# Side-chain substitutions in a minibinder against a DUF86 protein

The target is a DUF86 domain-containing protein from Leptolyngbya sp. FACHB-261, and the binder is a 66-residue helical miniprotein.

Target sequence: MASDGSVSQRAEILRDQRSTSISRQLRQQLIVERLLQLIVQTAIDINLQLLLSLAQPIPEDYFDSFIKVSRNSSLSQGLAQRLAPSTGLRNRLVNQYEEIDSRIVWRSILLTLELYPQYIQQVQVYLEQQNAP

Starting binder sequence: MKKSEKKKIKKLAITLALLMLMKANGDDVDIEELEEVVKKYNFDDEDYDELKNIEKEFESEVEEDE

Predicted structure:
């Protein structure tokens, strides 16, 4: 019982510092994962609004929403096929029952950064075409 | 396409562009980055105003110290 107080006090200080660092790192990971979810979800919302404005039926699922938009708008079929699997990433991020490999998240970030800017550009081109007679 | 439908889709596209810019926690989006988004996606002045409003909403947290 004697002298345990000094070691216990140092252990609590070190644990507190590690907990703060781990908490910051975990929070940063959750923010990135949430941004990926929001990016994919916003694109799905765009797809659904486009299909609605085109009087197209409700897609079978979110994956199909990309395919149907490419058949009925200026979104290229190749881009749609590359984007549609990101709905699976969004589903995994929402259902966090298992740890997700950080390399999978990192690769998904890179694909998102490459593909979704092209998606936005093609949607904007389509909307500008709707202004012209 | 109805004008109201186009506006909804445009607002969603602007939101998506901003989300793409906000990749990491704690990094502020500066004015040069916003202007680059406007040029990249050919947004007009009304779109730029909406982009700034949405970005401001993301920045407004509970920490208002006055």
């Amino acid at each position: 019982m004697a002298s345990d107080g000094s070691v216990s006090q140092r252990a609590e200080i070190l644990r507190d510092q590690r907990s703060t660092s781990i908490s910051r790192q975990l929070r940063q990971q959750l923010i990135v994962e949430r941004l990926l979810q929001l990016i994919v979800q916003t694109a799905i919302d765009i797809n659904l609004q486009l299909l609605l404005s085109l009087a197209q039926p409700i897609p079978e699922d979110y994956f199909d929403s990309f395919i149907k938009v490419s058949r009925n708008s200026s979104l290229s079929q190749g881009l749609a096929q590359r984007l549609a699997p990101s709905t699976g990433l969004r589903n995994r991020l929402v259902n966090q029952y298992e740890e997700i490999d950080s390399r999978i998240v990192w690769r998904s970030i890179l694909l998102t950064l490459e593909l979704y800017p092209q998606y936005i550009q093609q949607v904007q081109v389509y909307l500008e075409q709707q202004n012209a007679p | 396409m109805k004008k109201s439908e186009k506006k909804k889709i445009k607002k969603l596209a602007i939101t998506l562009a901003l989300l793409m810019l906000m990749k990491a926690n704690g990094d502020d989006v500066d004015i040069e980055e916003l202007e680059e988004v406007v040029k990249k996606y050919n947004f007009d002045d009304e779109d730029y105003d909406e982009l700034k409003n949405i970005e401001k909403e993301f920045e407004s947290e509970v920490e208002e110290d006055e």

The site is a helical surface on which hydrophobic target residues, including L35, I39, L113, I120 and L127, lie alongside polar ones such as T42, Q49 and Q124. The starting binder engages it mainly through helix 1, with further contacts from Y41 in helix 2 and the loop that follows. Every statement about binding rests on a predicted interface, so structures and outcomes are computed, not measured.

## 1. I9L

Replacing I9 in binder helix 1 with leucine gives a variant that ranks lower than the start. Isoleucine contacts target Q49, L50 and L127, whereas leucine meets I46, I120, V123 and Q124 in a different binding pose. The two side chains are equal in size, so their branching may matter here. I9 is kept.

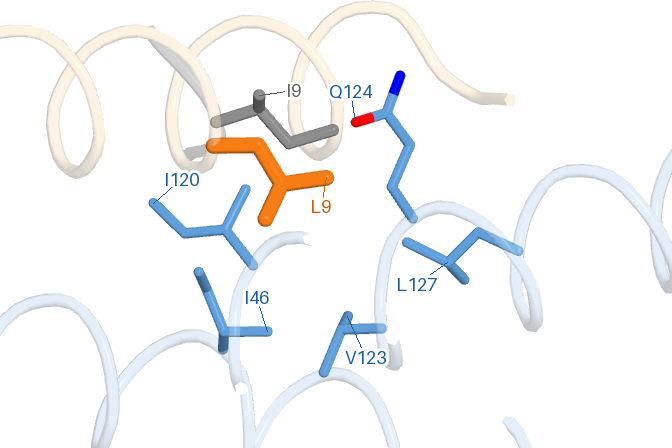
Binder I9L near target I46, I120 and L127, with the old binder overlaid on the new pose, the old side chain gray, the new one orange and target residues blue. In every panel, a dashed line is a polar contact in that particular model; a bond that most other predictions lack is treated as absent in the text.

## 2. K23R

With K23R in helix 1, the binder is predicted to bind more tightly. Lysine rests against target L113, while the longer arginine reaches target I39. Elsewhere, target E128 loses a hydrogen bond to binder N42 and gains a salt bridge to binder K10, so the benefit may be partly indirect. This variant becomes the best design so far.

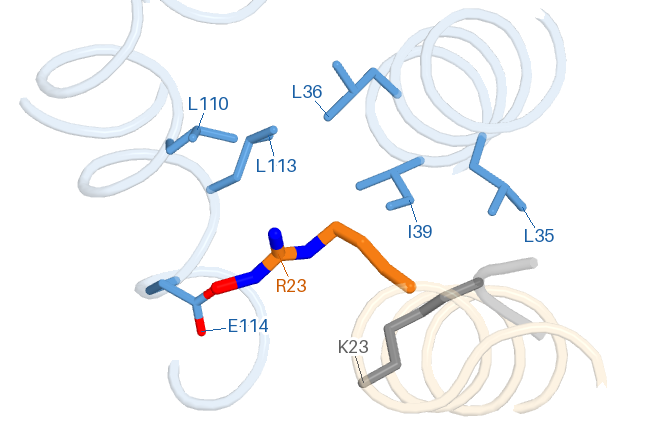
Binder K23R with target L35, L36, I39 and L113.

## 3. T15R

Adding T15R in helix 1 makes the modelled interface deteriorate sharply. Threonine only grazes target V7; arginine lies against target L35, L38 and I39 and hydrogen-bonds to T42. The binder also sits differently, which suggests that these local gains come at the expense of the overall fit. The substitution is dropped.

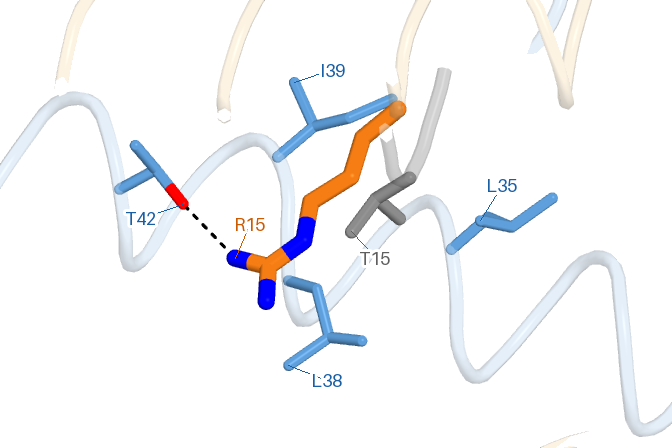
Binder T15R with target L35, L38, I39 and T42, the old binder overlaid on the new pose.

## 4. R23L and E64S

The variant combining R23L in helix 1 with E64S in helix 3 is expected to be a stronger binder. Where arginine meets target I39, leucine nestles among L35, L36, I39, I109, T112 and L113, and binder M20 gains contact with target T112. Binder E64 brushes target R18, while serine has no lasting partner.

Matching a nonpolar side chain to a largely nonpolar patch is the likelier explanation, although neither substitution is tested alone. Both are carried forward in the new best design so far.

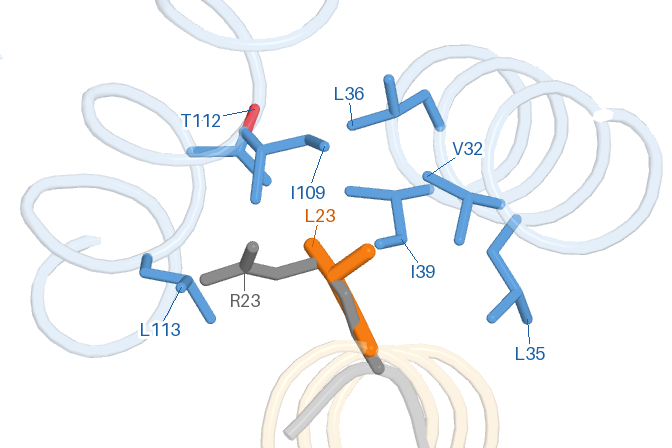
Binder R23L among target L35, L36, I39, I109, T112 and L113.

## 5. M20L and V62M

Together, M20L in helix 1 and V62M in helix 3 leave the ranking about the same. Leucine keeps methionine's contacts with target I39, Y116 and P117 but loses T112 and L113. Binder A24 now meets target L113, perhaps compensating. Position 62 gives up a faint contact with target R27. Neither substitution is retained.

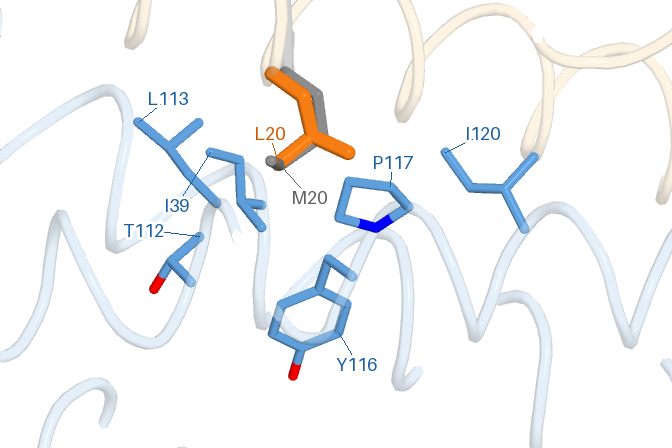
Binder M20L with target I39, T112, L113, Y116 and P117.

## 6. M20F and F43Y

Pairing M20F with the loop substitution F43Y has a strongly negative predicted effect. F20 keeps target T112, L113 and P117 but loses I39 and Y116, and Y43 lacks the contact that F43 makes with target Q124. The pose shifts, and binder K10 loses its hydrogen bond to that glutamine. A rigid ring may fit position 20 less well than an aliphatic chain, but the added hydroxyl at 43 could also be responsible. Both are discarded.

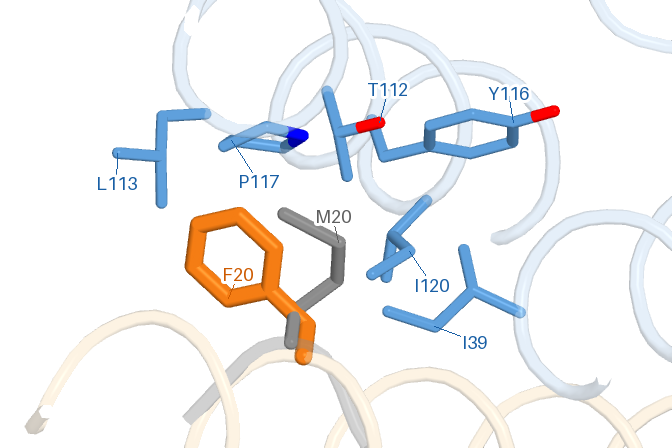
Binder M20F with target I39, T112, L113, Y116 and P117.

## 7. E66N

The predicted effect of E66N, at the binder's C terminus, is neutral. Neither glutamate nor asparagine holds a contact with the target, which probably explains why removing the charge matters little. E66 stays.

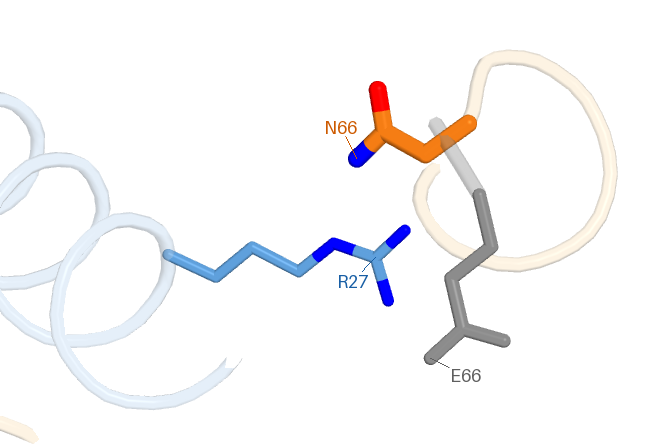
Binder E66N with target R27.

## 8. M20L

On its own, M20L ranks about level with the best design so far. Leucine again keeps target I39, Y116 and P117 while releasing T112 and L113, and binder A24 picks up the latter. Either aliphatic side chain appears adequate here, and methionine remains.

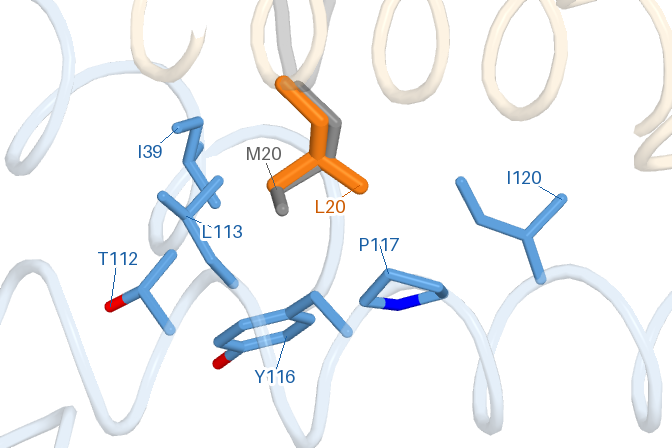
Binder M20L beside target I39, L113, Y116, P117 and I120.

## 9. Y41F and D65I

With Y41F in helix 2 and D65I in helix 3, the binder is predicted to bind much more weakly. Tyrosine lies against target P117, I120 and Q121, whereas phenylalanine meets Q124, which loses its hydrogen bonds to binder K10 and the N42 backbone. Position 65, previously free, contacts target L30, and binder F58 reaches target L35 and L38.

The tyrosine hydroxyl may help position its ring, or a more hydrophobic tail may encourage competing contacts. The pair does not separate these possibilities and is dropped.

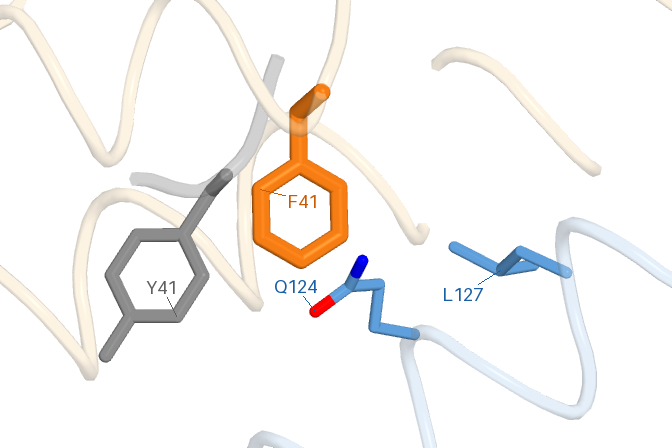
Binder Y41F with target Q124 and L127, the old binder overlaid on the new pose.

## 10. T15R and E66N

Combining T15R with E66N leaves the modelled interface about as good as before. Threonine and arginine both contact target T42, and position 66 remains free. Unlike variant 3, this binder carries L23 and S64, so the cost of arginine seems to depend on the surrounding sequence. Neither substitution is kept.

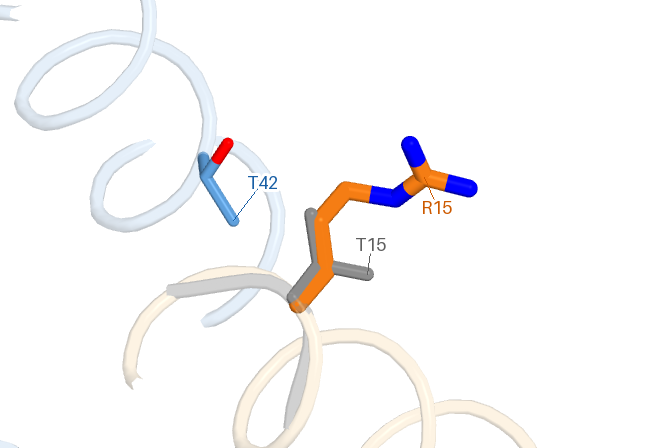
Binder T15R with target T42.

## 11. A24E and D65I

The variant with A24E in helix 1 and D65I is expected to bind about as well as the best design so far. Glutamate makes fuller contact with target L113 than alanine does, though a charged group is a poor partner for leucine. Position 65 has no stable partner before or after. This points suspicion toward Y41F in variant 9 without proving it. A24 and D65 remain.

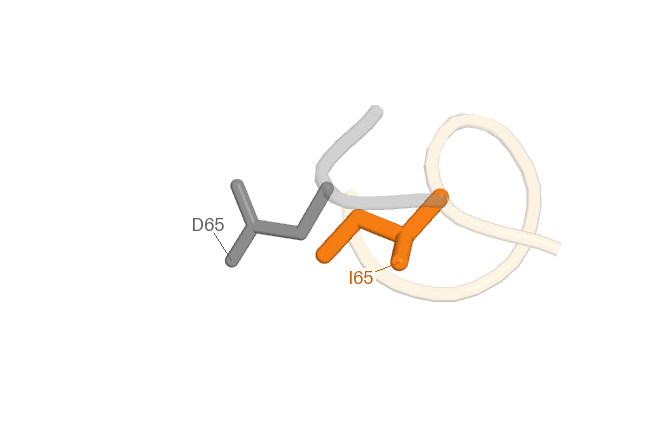
Binder D65I, with the old binder overlaid on the new pose and no target residue near enough to draw.

## 12. V62M

Taken alone, V62M hardly alters the ranking. Valine only skims target R27, and the longer methionine finds no consistent partner, so this part of helix 3 appears peripheral. V62 is retained.

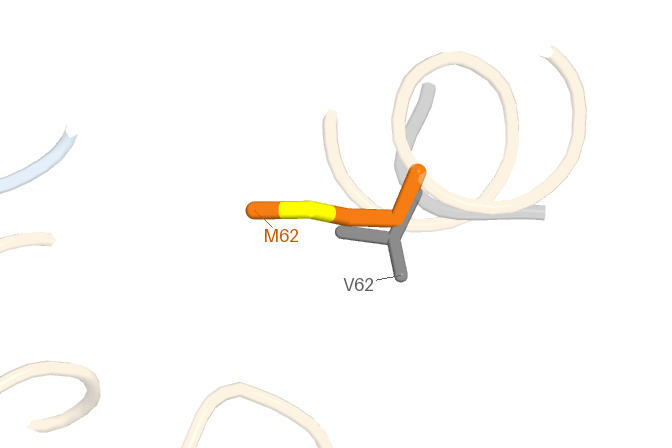
Binder V62M, with no target residue near enough to draw.

## 13. T15R and V62M

T15R together with V62M has no clear predicted effect. Arginine preserves threonine's contact with target T42, while methionine loses valine's marginal contact with target R27. As in variant 10, arginine is tolerated without apparent benefit, and the pair is set aside.

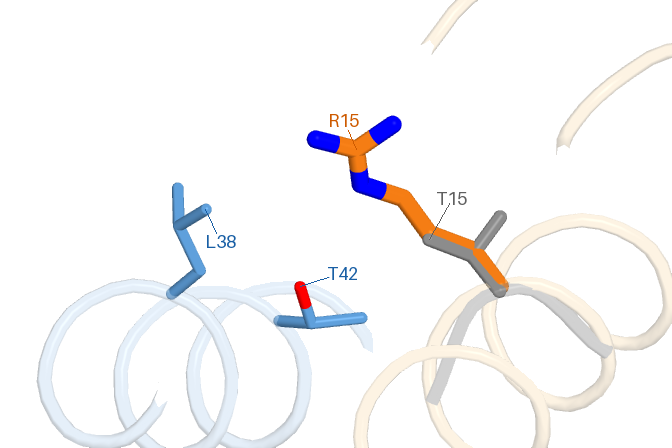
Binder T15R with target L38 and T42.

## 14. L23G and F43M

A variant carrying L23G and F43M ranks far lower. Leucine's broad contact with the hydrophobic patch shrinks to glancing contacts with target L35 and L113. Position 43 leaves target Q124 and only brushes Q49. The pose shifts, separating binder K10 from target Q124 and L127.

Glycine has no side chain to cover the patch and tends to destabilize helices, making it a plausible cause, although F43M may contribute. Both are rejected.

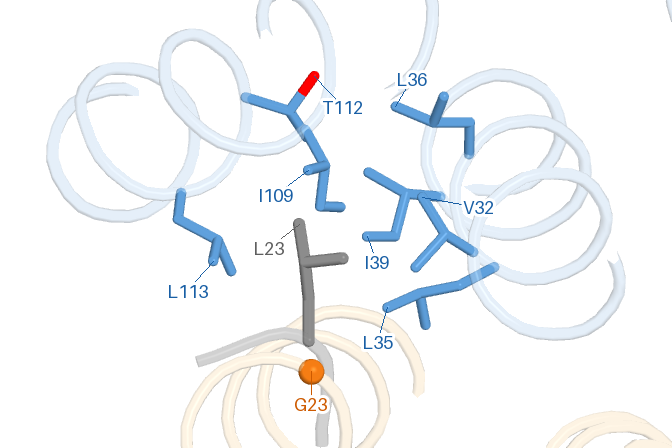
Binder L23G among target L35, L36, I39, I109, T112 and L113.

## 15. E5N

After E5N, early in helix 1, predicted binding is essentially unchanged. Glutamate rests on target S53, whereas the shorter asparagine scarcely reaches Q49 and S53. Binder M1 gains contacts with target S53 and Y126, possibly offsetting the loss. E5 stays.

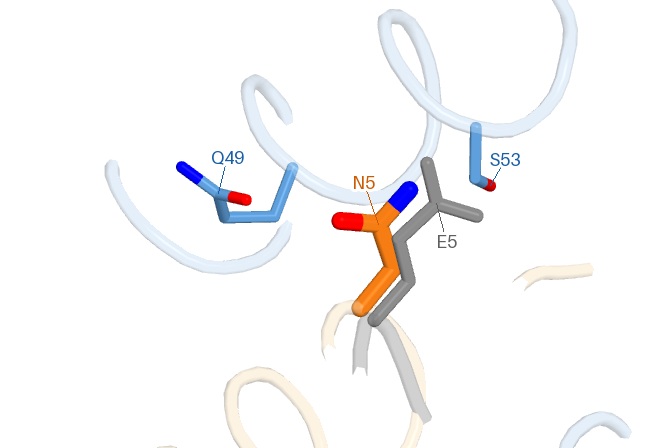
Binder E5N with target Q49 and S53.

## 16. M22F and E66K

M22F in helix 1, combined with E66K, ranks about the same as the best design so far. Methionine and phenylalanine both contact target L35, so the ring finds no new partner. The terminal residue stays unengaged with either charge. Neither substitution is adopted.

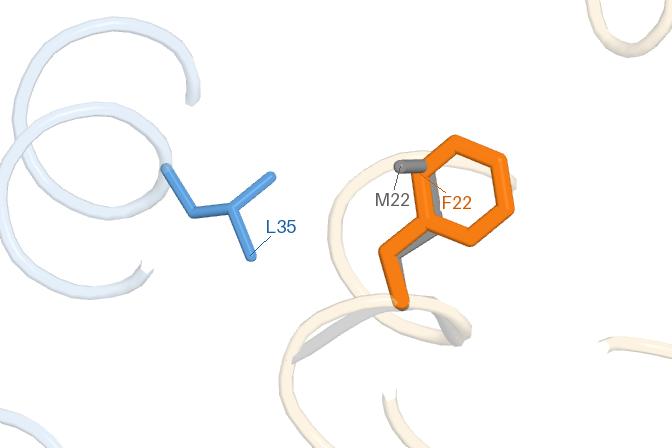
Binder M22F with target L35.

## 17. L19W

With L19W in helix 1, the modelled interface neither improves nor deteriorates appreciably. Tryptophan keeps leucine's contacts with target L38 and I39, adds L35 and hydrogen-bonds to T42. The contacts do not explain why this brings no gain. L19 is kept.

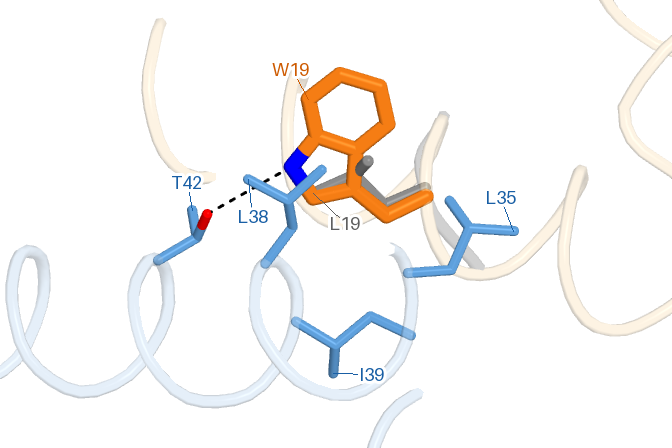
Binder L19W with target L35, L38, I39 and T42.

## The resulting design

The best design overall is variant 4, which differs from the start by K23L and E64S. It ranks far higher than the starting binder, and its interface is predicted with confidence.

Final binder sequence: MKKSEKKKIKKLAITLALLMLMLANGDDVDIEELEEVVKKYNFDDEDYDELKNIEKEFESEVESDE

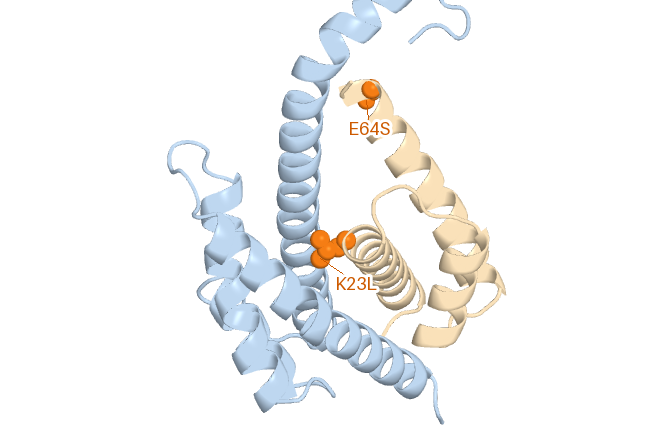
The final complex, with the target pale blue, the binder pale orange and the substituted binder side chains L23 and S64 as orange spheres.

## What the target wants from a binder

The predictions favor a helix with an aliphatic face, formed here by binder I9, L12, L16, L19, M20 and L23. The best-ranked design has leucine at 23, against the patch around target L36, I39 and I109. Position 9 favors isoleucine over leucine, position 20 accepts methionine or leucine, and position 19 accepts leucine or tryptophan. Beside this face, binder Y41 and F43 supply aromatic contacts, while K10 and the N42 backbone hydrogen-bond to target Q124. Binder K6 adds a hydrogen bond to the backbone of target L127.

The predictions disfavor the pairs M20F with F43Y, Y41F with D65I, and L23G with F43M, all of which lose the hydrogen bond from binder K10 to target Q124. Arginine at 15 is tolerated at best, and the binder's C-terminal end shows no benefit when changed alone. Extra contacts do not reliably help: the favored design covers the hydrophobic patch while preserving the pose and the hydrogen bonds at the edge of the site.